# Replacements in a minibinder against D,D-heptose 1,7-bisphosphate phosphatase

An arginine near the end of a surface helix was the most distinctive residue of the site on the target, bacterial D,D-heptose 1,7-bisphosphate phosphatase. The starting design, a 69-residue minibinder with three helices, placed acidic and aromatic side chains around it. All structures were computed, and the effect of each replacement was inferred from the modelled interface rather than measured.

Target sequence: MRSEHDPGAFLDRDGVINVDIGYPHRPEDFRFIEGAPEAIRQLNRHGYKVIVVTNQSGVARGLFDEAAVEHFHNHMCAELARHDAFIDAIYMCPYHPDGQVERYRADHPDRKPGPGMILRAQKDYHIDLSRSFMIGDKESDMKAAQAAGVPGYLFKGGNLVNLIELILKQIGRPLER

Starting binder sequence: MFSEEDKEKVNKYLSIKVDRMTKKELKIQLKKSKENYEIAKKQLPEEWQDIVEFIYMEIVLIEKKLKEQ

Predicted complex (target, then binder):
Amino acid sequence: MRSEHDPGAFLDRDGVINVDIGYPHRPEDFRFIEGAPEAIRQLNRHGYKVIVVTNQSGVARGLFDEAAVEHFHNHMCAELARHDAFIDAIYMCPYHPDGQVERYRADHPDRKPGPGMILRAQKDYHIDLSRSFMIGDKESDMKAAQAAGVPGYLFKGGNLVNLIELILKQIGRPLER
Amino acid sequence: MFSEEDKEKVNKYLSIKVDRMTKKELKIQLKKSKENYEIAKKQLPEEWQDIVEFIYMEIVLIEKKLKEQ
Repeated sequence: MRSEHDPGAFLDRDGVINVDIGYPHRPEDFRFIEGAPEAIRQLNRHGYKVIVVTNQSGVARGLFDEAAVEHFHNHMCAELARHDAFIDAIYMCPYHPDGQVERYRADHPDRKPGPGMILRAQKDYHIDLSRSFMIGDKESDMKAAQAAGVPGYLFKGGNLVNLIELILKQIGRPLER
Repeated sequence: MFSEEDKEKVNKYLSIKVDRMTKKELKIQLKKSKENYEIAKKQLPEEWQDIVEFIYMEIVLIEKKLKEQ
């Protein structure tokens, strides 16, 4: 019997969607990775739930608060909308075991390389992990994908569309029925 | 502030997002968005009022969806 749950495209944020300048957190810090809006729009059109999963240890380190992260994400989503692209959900982990801010000092299961955010998104959005994948730019992303049982694809720079097109050709979405 | 063209694109995005959410998810998101709206109004400078408008548009759409249920 065919699954009625949608596949997921799990994306890291920094270094995949936006340029990683080291703890970007203000709206003015935001710049798209080349091709990121078009890559996300292609995922939208192929029926993927696009889920962002991002470690934001800057919160644990006291560099910015959760409100700043939320403003950055609202800005990101508004900019994507200008390009006719959308993200279905964003999960962020503000914890780090070496955090300077006590309430965020933890080895939290959401923190990549653990699979916590992926597994929560799967439950929350009823995602068919067997047809899902993750894109990240770090080893911790690949390990999080492995721990969740989905293929991980390492983005090494350049235009994100090139990687998305490769993945979509390999996986392809079957026709309805 | 969004241009008229960008406002339509943002509204389309937010409508799709809201339409995909269950009643429970809508209530959770509404509470979060109202808190973020108040924080954003207080903290963000004039050049980033698009973000405040984005959150407001989301709140309006969620409240409309909840009323229709």

The arginine, target R82, formed salt bridges with binder D6 and D50. The binder's first helix extended toward target F86 and D88, its second passed target E70, and its third lay against target H75 and A78. All replacements were in the binder. Each candidate was made from, and compared with, the baseline, meaning the best design up to that point.

## K9L+Y13K+E25K+K32R

The complex between the target and the K9L+Y13K+E25K+K32R variant was predicted to be much weaker than the baseline complex. The candidate could not be placed reliably on the target, so only the original contacts could be read.

Binder K9 had formed a salt bridge with target D84 and a hydrogen bond to the R82 backbone, neither of which a leucine side chain can make. Binder Y13 had rested against target C77 and F86 and hydrogen-bonded to the I87 backbone. Binder E25 had no stable contact, and arginine preserved the charge that paired binder K32 with target E70. The changes at 9 and 13 were plausible causes, but neither was isolated.

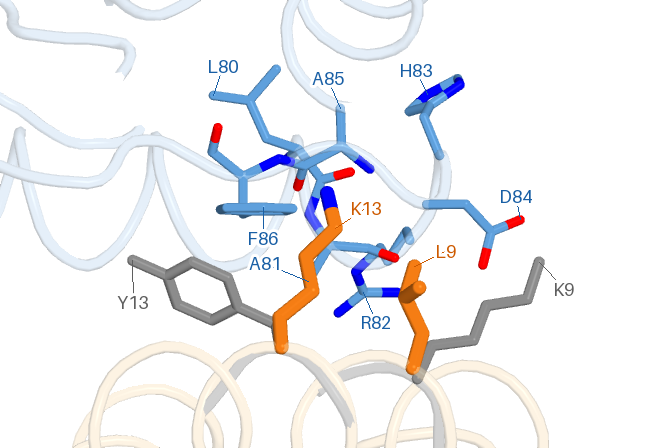
Y13K and K9L overlaid on the baseline pose near target R82, D84 and F86, with old side chains in gray, new ones in orange and target residues in blue. Here and below, any dashes link polar atoms that lie close in one sampled model; the text follows the consensus of the predictions, so the two can differ.

## I55H

Taken on its own, I55H appeared to disfavor predicted binding strongly, and it left the binder's position uncertain. Binder I55, in the third helix, had only grazed target N74, which did not explain so large a loss. A polar ring may have fitted poorly where an aliphatic side chain had supported the helix packing.

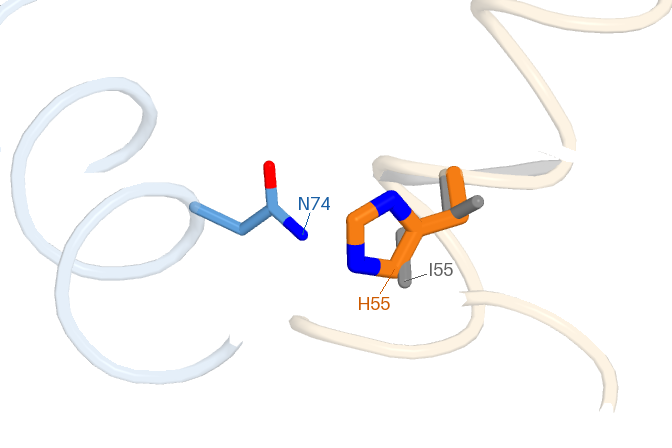
I55H overlaid on the baseline pose beside target N74.

## D6P+I51M

The predicted affinity conferred by D6P+I51M trailed that of the baseline by a wide margin, and no dependable binding mode emerged. Proline removed the charge that paired binder D6 with target R82 and may also have distorted the first helix. Binder I51 had fitted against target P27 and H75, where methionine offered a longer, more flexible chain. The two effects could not be separated.

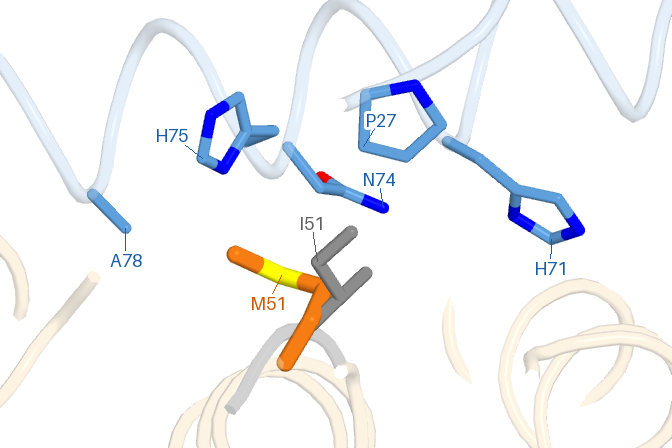
I51M overlaid on the baseline pose near target P27, H71, N74, H75 and A78.

## F54T

The F54T variant was expected to bind the target far less avidly than the baseline. Binder F54 had covered target N74, C77 and A78, a stretch of helix with little side-chain bulk. Threonine was probably too small and polar to cover that surface, and the model no longer settled on a placement.

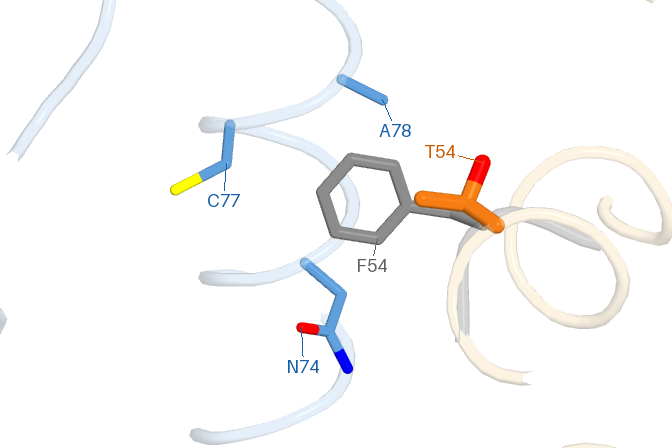
F54T overlaid on the baseline pose against target N74, C77 and A78.

## D50E

With D50E on the binder, predicted affinity increased relative to the baseline. This third-helix position kept its salt bridge to target R82, although the glutamate also came near the like charge of target E79. The extra methylene may have let the carboxylate meet the arginine at a better angle, outweighing any repulsion. D50E was carried forward.

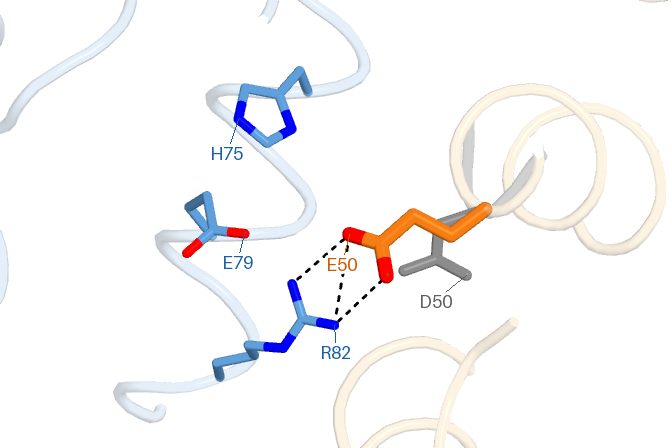
D50E near target H75, E79 and R82.

## N36D+E50L

When N36D+E50L was made, predicted binding fell steeply and the complex lost its well-defined arrangement. Binder N36, in the second helix, had lightly touched target E70, so aspartate put a negative charge next to another. Leucine at binder position 50 ended the proximity to target E79 as a charge clash, but could not form the R82 salt bridge. Either replacement could have been responsible.

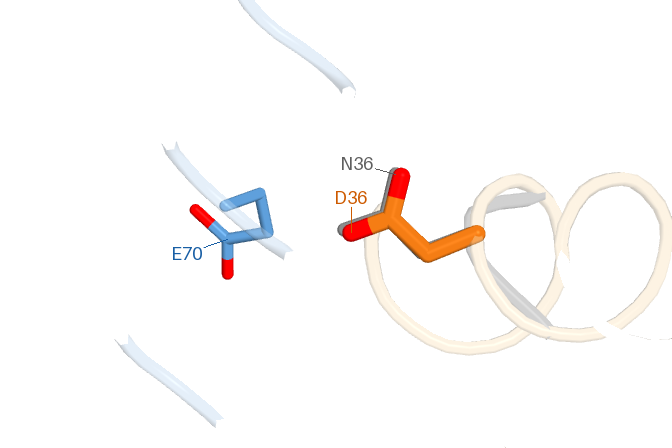
N36D overlaid on the baseline pose beside target E70.

## I51T

The I51T variant was computed to bind much less tightly than the baseline. Binder T51 contacted target N74 instead of P27 and H75. Nearby, binder W48 lost its hydrogen bond and packing with target E28 and gained contact with H71, while binder E47 approached the like charge of E28. The larger, nonpolar isoleucine seemed to have held this end of the interface in register.

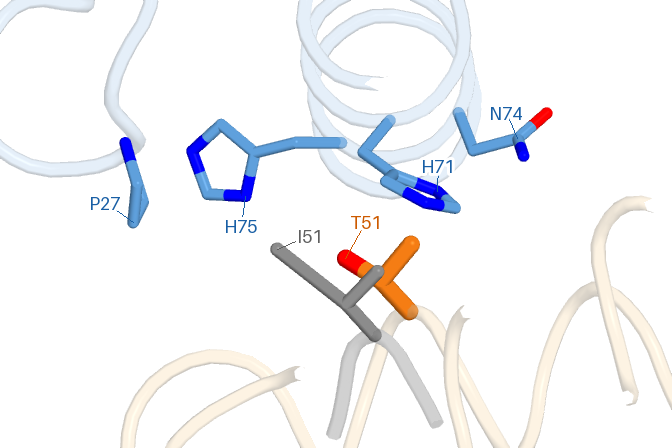
I51T among target P27, H71, N74 and H75.

## E25L+W48H

Taken together, E25L+W48H appeared to favor binding strongly in the prediction. Binder position 25, in the second helix, had made no lasting contact as glutamate, but as leucine it nestled against target D124 and Y125. In the loop before the third helix, binder H48 kept the tryptophan's contact with target P27 and its hydrogen bond to E28, while giving up packing against E28 and H75. Binder K32 also gained packing with target E70.

The leucine patch was a plausible source of the gain, though neither replacement was tested alone. Both entered the baseline.

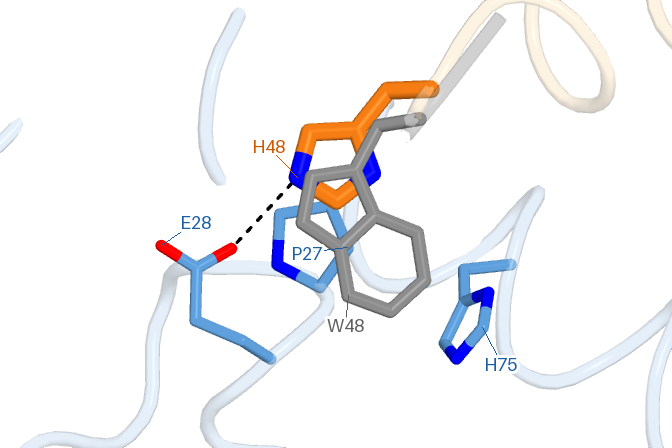
W48H beside target P27, E28 and H75.

## Q43A+L44V+E50M+I51V

The modelled affinity of Q43A+L44V+E50M+I51V fell far short of the baseline's. Binder M50 lay against target H75, A78 and E79 but had no salt bridge to R82. Binder V51 retained target H75 and exchanged P27 for H71. Binder A43 lost the glutamine's slight contact with target A67 and H71, whereas binder V44 stayed on H71.

Several other binder residues gained packing, but the salt bridge between binder K32 and target E70 disappeared. The added nonpolar contact apparently did not compensate for the lost charge pairs and the shift at position 51.

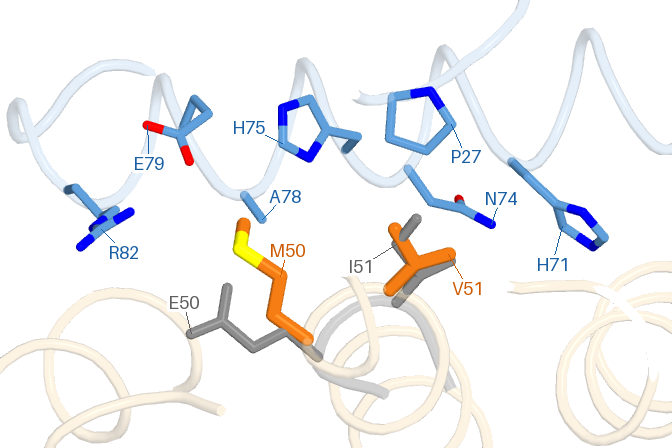
I51V and E50M near target P27, H71, H75, A78, E79 and R82.

## K9L+R20K+L25E+L44T

The K9L+R20K+L25E+L44T variant was predicted to bind far less avidly than the baseline, and its placement was unreliable. K9L again removed the charge facing target D84, and L25E reversed the replacement that had reached target D124 and Y125. Binder R20 had paired with target D88 and leaned on F86, and lysine kept its charge but not its flat guanidinium group. L44T shortened a side chain that had met target H71. No single cause could be assigned.

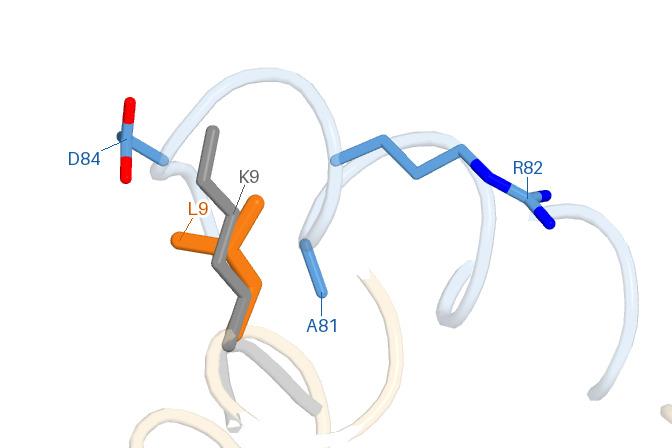
K9L overlaid on the baseline pose near target A81, R82 and D84.

## I16Y+L44N

With I16Y+L44N on the binder, predicted affinity roughly matched the baseline. Binder Y16, in the first helix, kept the contact with target F86 and extended to D88, while binder N44 lost contact with target H71. Binder K12 gained a salt bridge to target D84, but binder K9 lost its hydrogen bond to the R82 backbone, among other small shifts. Gains and losses may have cancelled, and the baseline was retained.

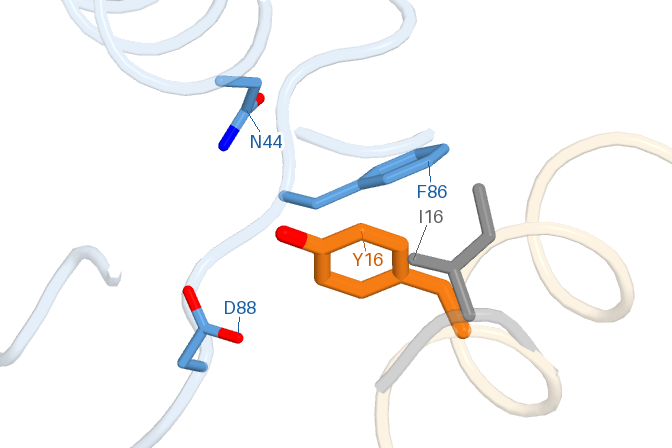
I16Y near target N44, F86 and D88.

## V10A+K17M+M21W+I39V

When V10A+K17M+M21W+I39V was made, predicted binding went down. Binder M17 settled against target F86 and I87, and binder W21 against target Y125, where the original residues had made only marginal contacts. Binder A10 still skimmed target A81, and binder V39 met target H71 instead of A67.

Binder N36 gained hydrogen bonds to target H71 and N74, but binder F2 left target A78 and R82, and binder K32 lost packing with target E70. These mixed changes did not clearly explain the decline.

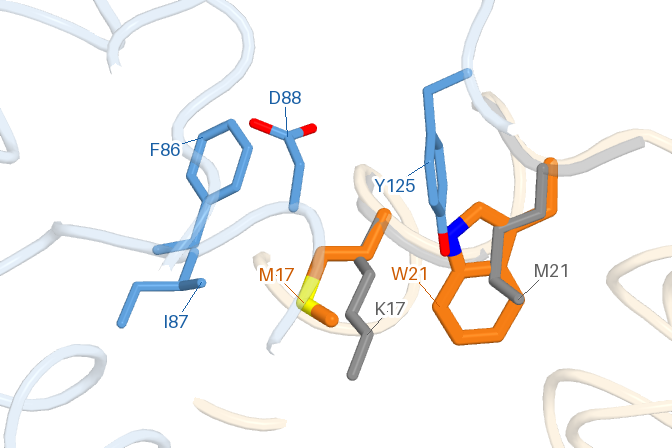
K17M and M21W near target F86, I87, D88 and Y125.

## R20Y+L25H

The complex with the R20Y+L25H variant was predicted to be much weaker than the baseline complex. Binder Y20 packed against and hydrogen-bonded to target K49, but gave up the arginine's salt bridge to D88 and contact with F86. Binder H25 did not maintain the leucine's contacts with target D124 and Y125. Both losses probably contributed, in unknown proportions.

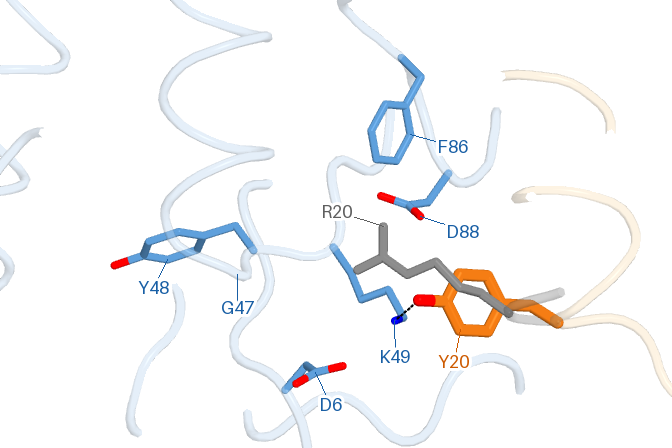
R20Y near target Y48, K49, F86 and D88.

## D6Y

On its own, D6Y appeared strongly unfavorable to predicted binding. Binder Y6 lay against target A78 and R82 but could not form the aspartate's salt bridge. Binder F2 lost its contacts with those same residues, and binder K9 lost its hydrogen bond to the R82 backbone. The ring seemed to displace a neighbor while removing a useful charge.

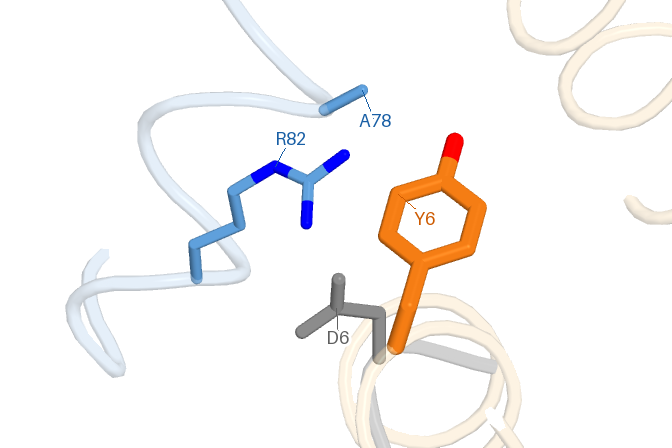
D6Y beside target A78 and R82.

## L25F

The computed affinity conferred by L25F lagged well behind that of the baseline. Binder F25 still touched target D124 and Y125, while binder K9 lost packing with target A81 and binder K32 with target E70. These modest changes did not account for the size of the drop. The rigid ring may have suited the patch less well than leucine, which suggested that shape mattered along with hydrophobicity.

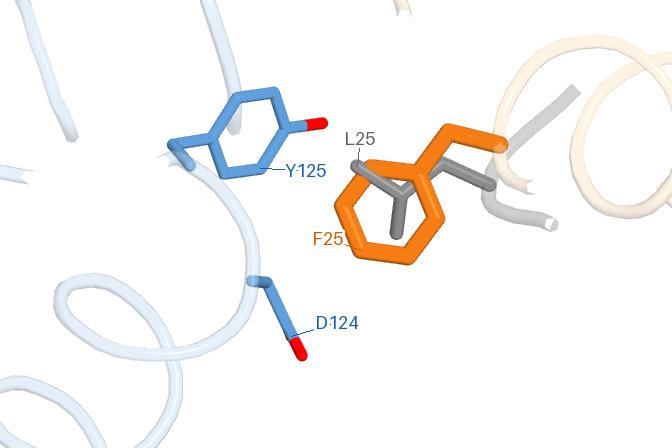
L25F against target D124 and Y125.

## I16N+K17M+N36Y+L61A

The I16N+K17M+N36Y+L61A variant was expected to bind the target more avidly than the baseline. Binder Y36 reached target A67 as well as E70, adding surface without the negative charge of the earlier aspartate. Binder N16 remained on target F86, binder M17 only brushed target F86, I87 and D88, and binder position 61 stayed clear of the target.

Binder R20 gained a hydrogen bond to the target Y48 backbone, and binder Y13 and M21 gained packing with target A85 and Y125, respectively. Binder K9 and K32 lost some packing. No replacement could be credited individually, and all four were kept.

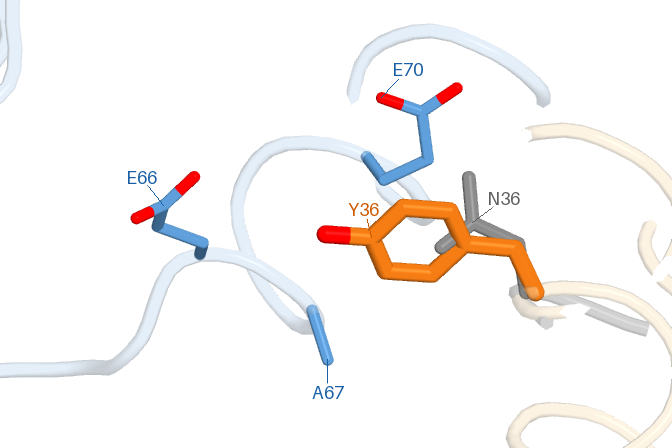
N36Y near target E66, A67 and E70.

## Final design

The best design combined I16N+K17M+E25L+N36Y+W48H+D50E+L61A. It was predicted to bind far better than the starting design, and its interface was modelled with confidence.

Final binder sequence: MFSEEDKEKVNKYLSNMVDRMTKKLLKIQLKKSKEYYEIAKKQLPEEHQEIVEFIYMEIVAIEKKLKEQ

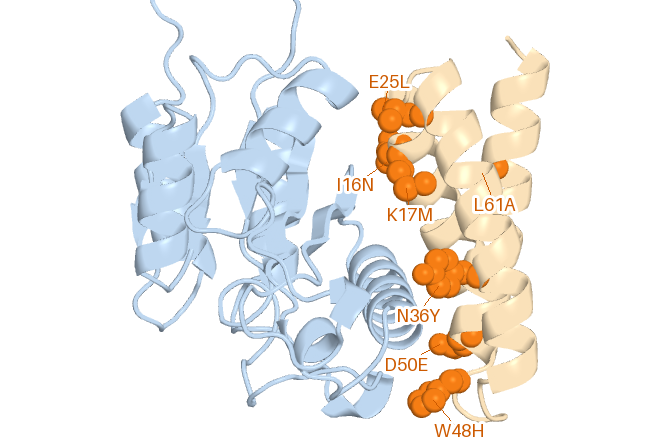
The final complex, with the target in pale blue, the binder in pale orange and side chains that differ from the start as orange spheres.

## What the predictions favored at this site

The predictions favored acidic binder residues around target R82, with aspartate at 6 and glutamate at 50. They also favored a nonpolar core on the same target helix, with binder F54 over C77 and A78, I51 against H75 and the neighboring P27, and I55 beside N74. Single replacements supported each of these choices.

Evidence elsewhere came mostly from combined replacements. The preferred designs paired binder K9, R20 and K32 with target D84, D88 and E70, respectively, and kept binder Y13 against target F86. Binder position 25 did best as leucine against target D124 and Y125. The final design also had a hydrogen-bonding ring at 48 facing target E28 and a tyrosine at 36 over target A67 and E70, while position 16 accepted varied side chains.

The predictions argued against trading salt bridges for nonpolar contact, shrinking binder residues 51 or 54, placing histidine at 55 or an aromatic ring at 25, and, less certainly, putting an acid beside target E70. Additional contacts alone did not ensure better predicted binding.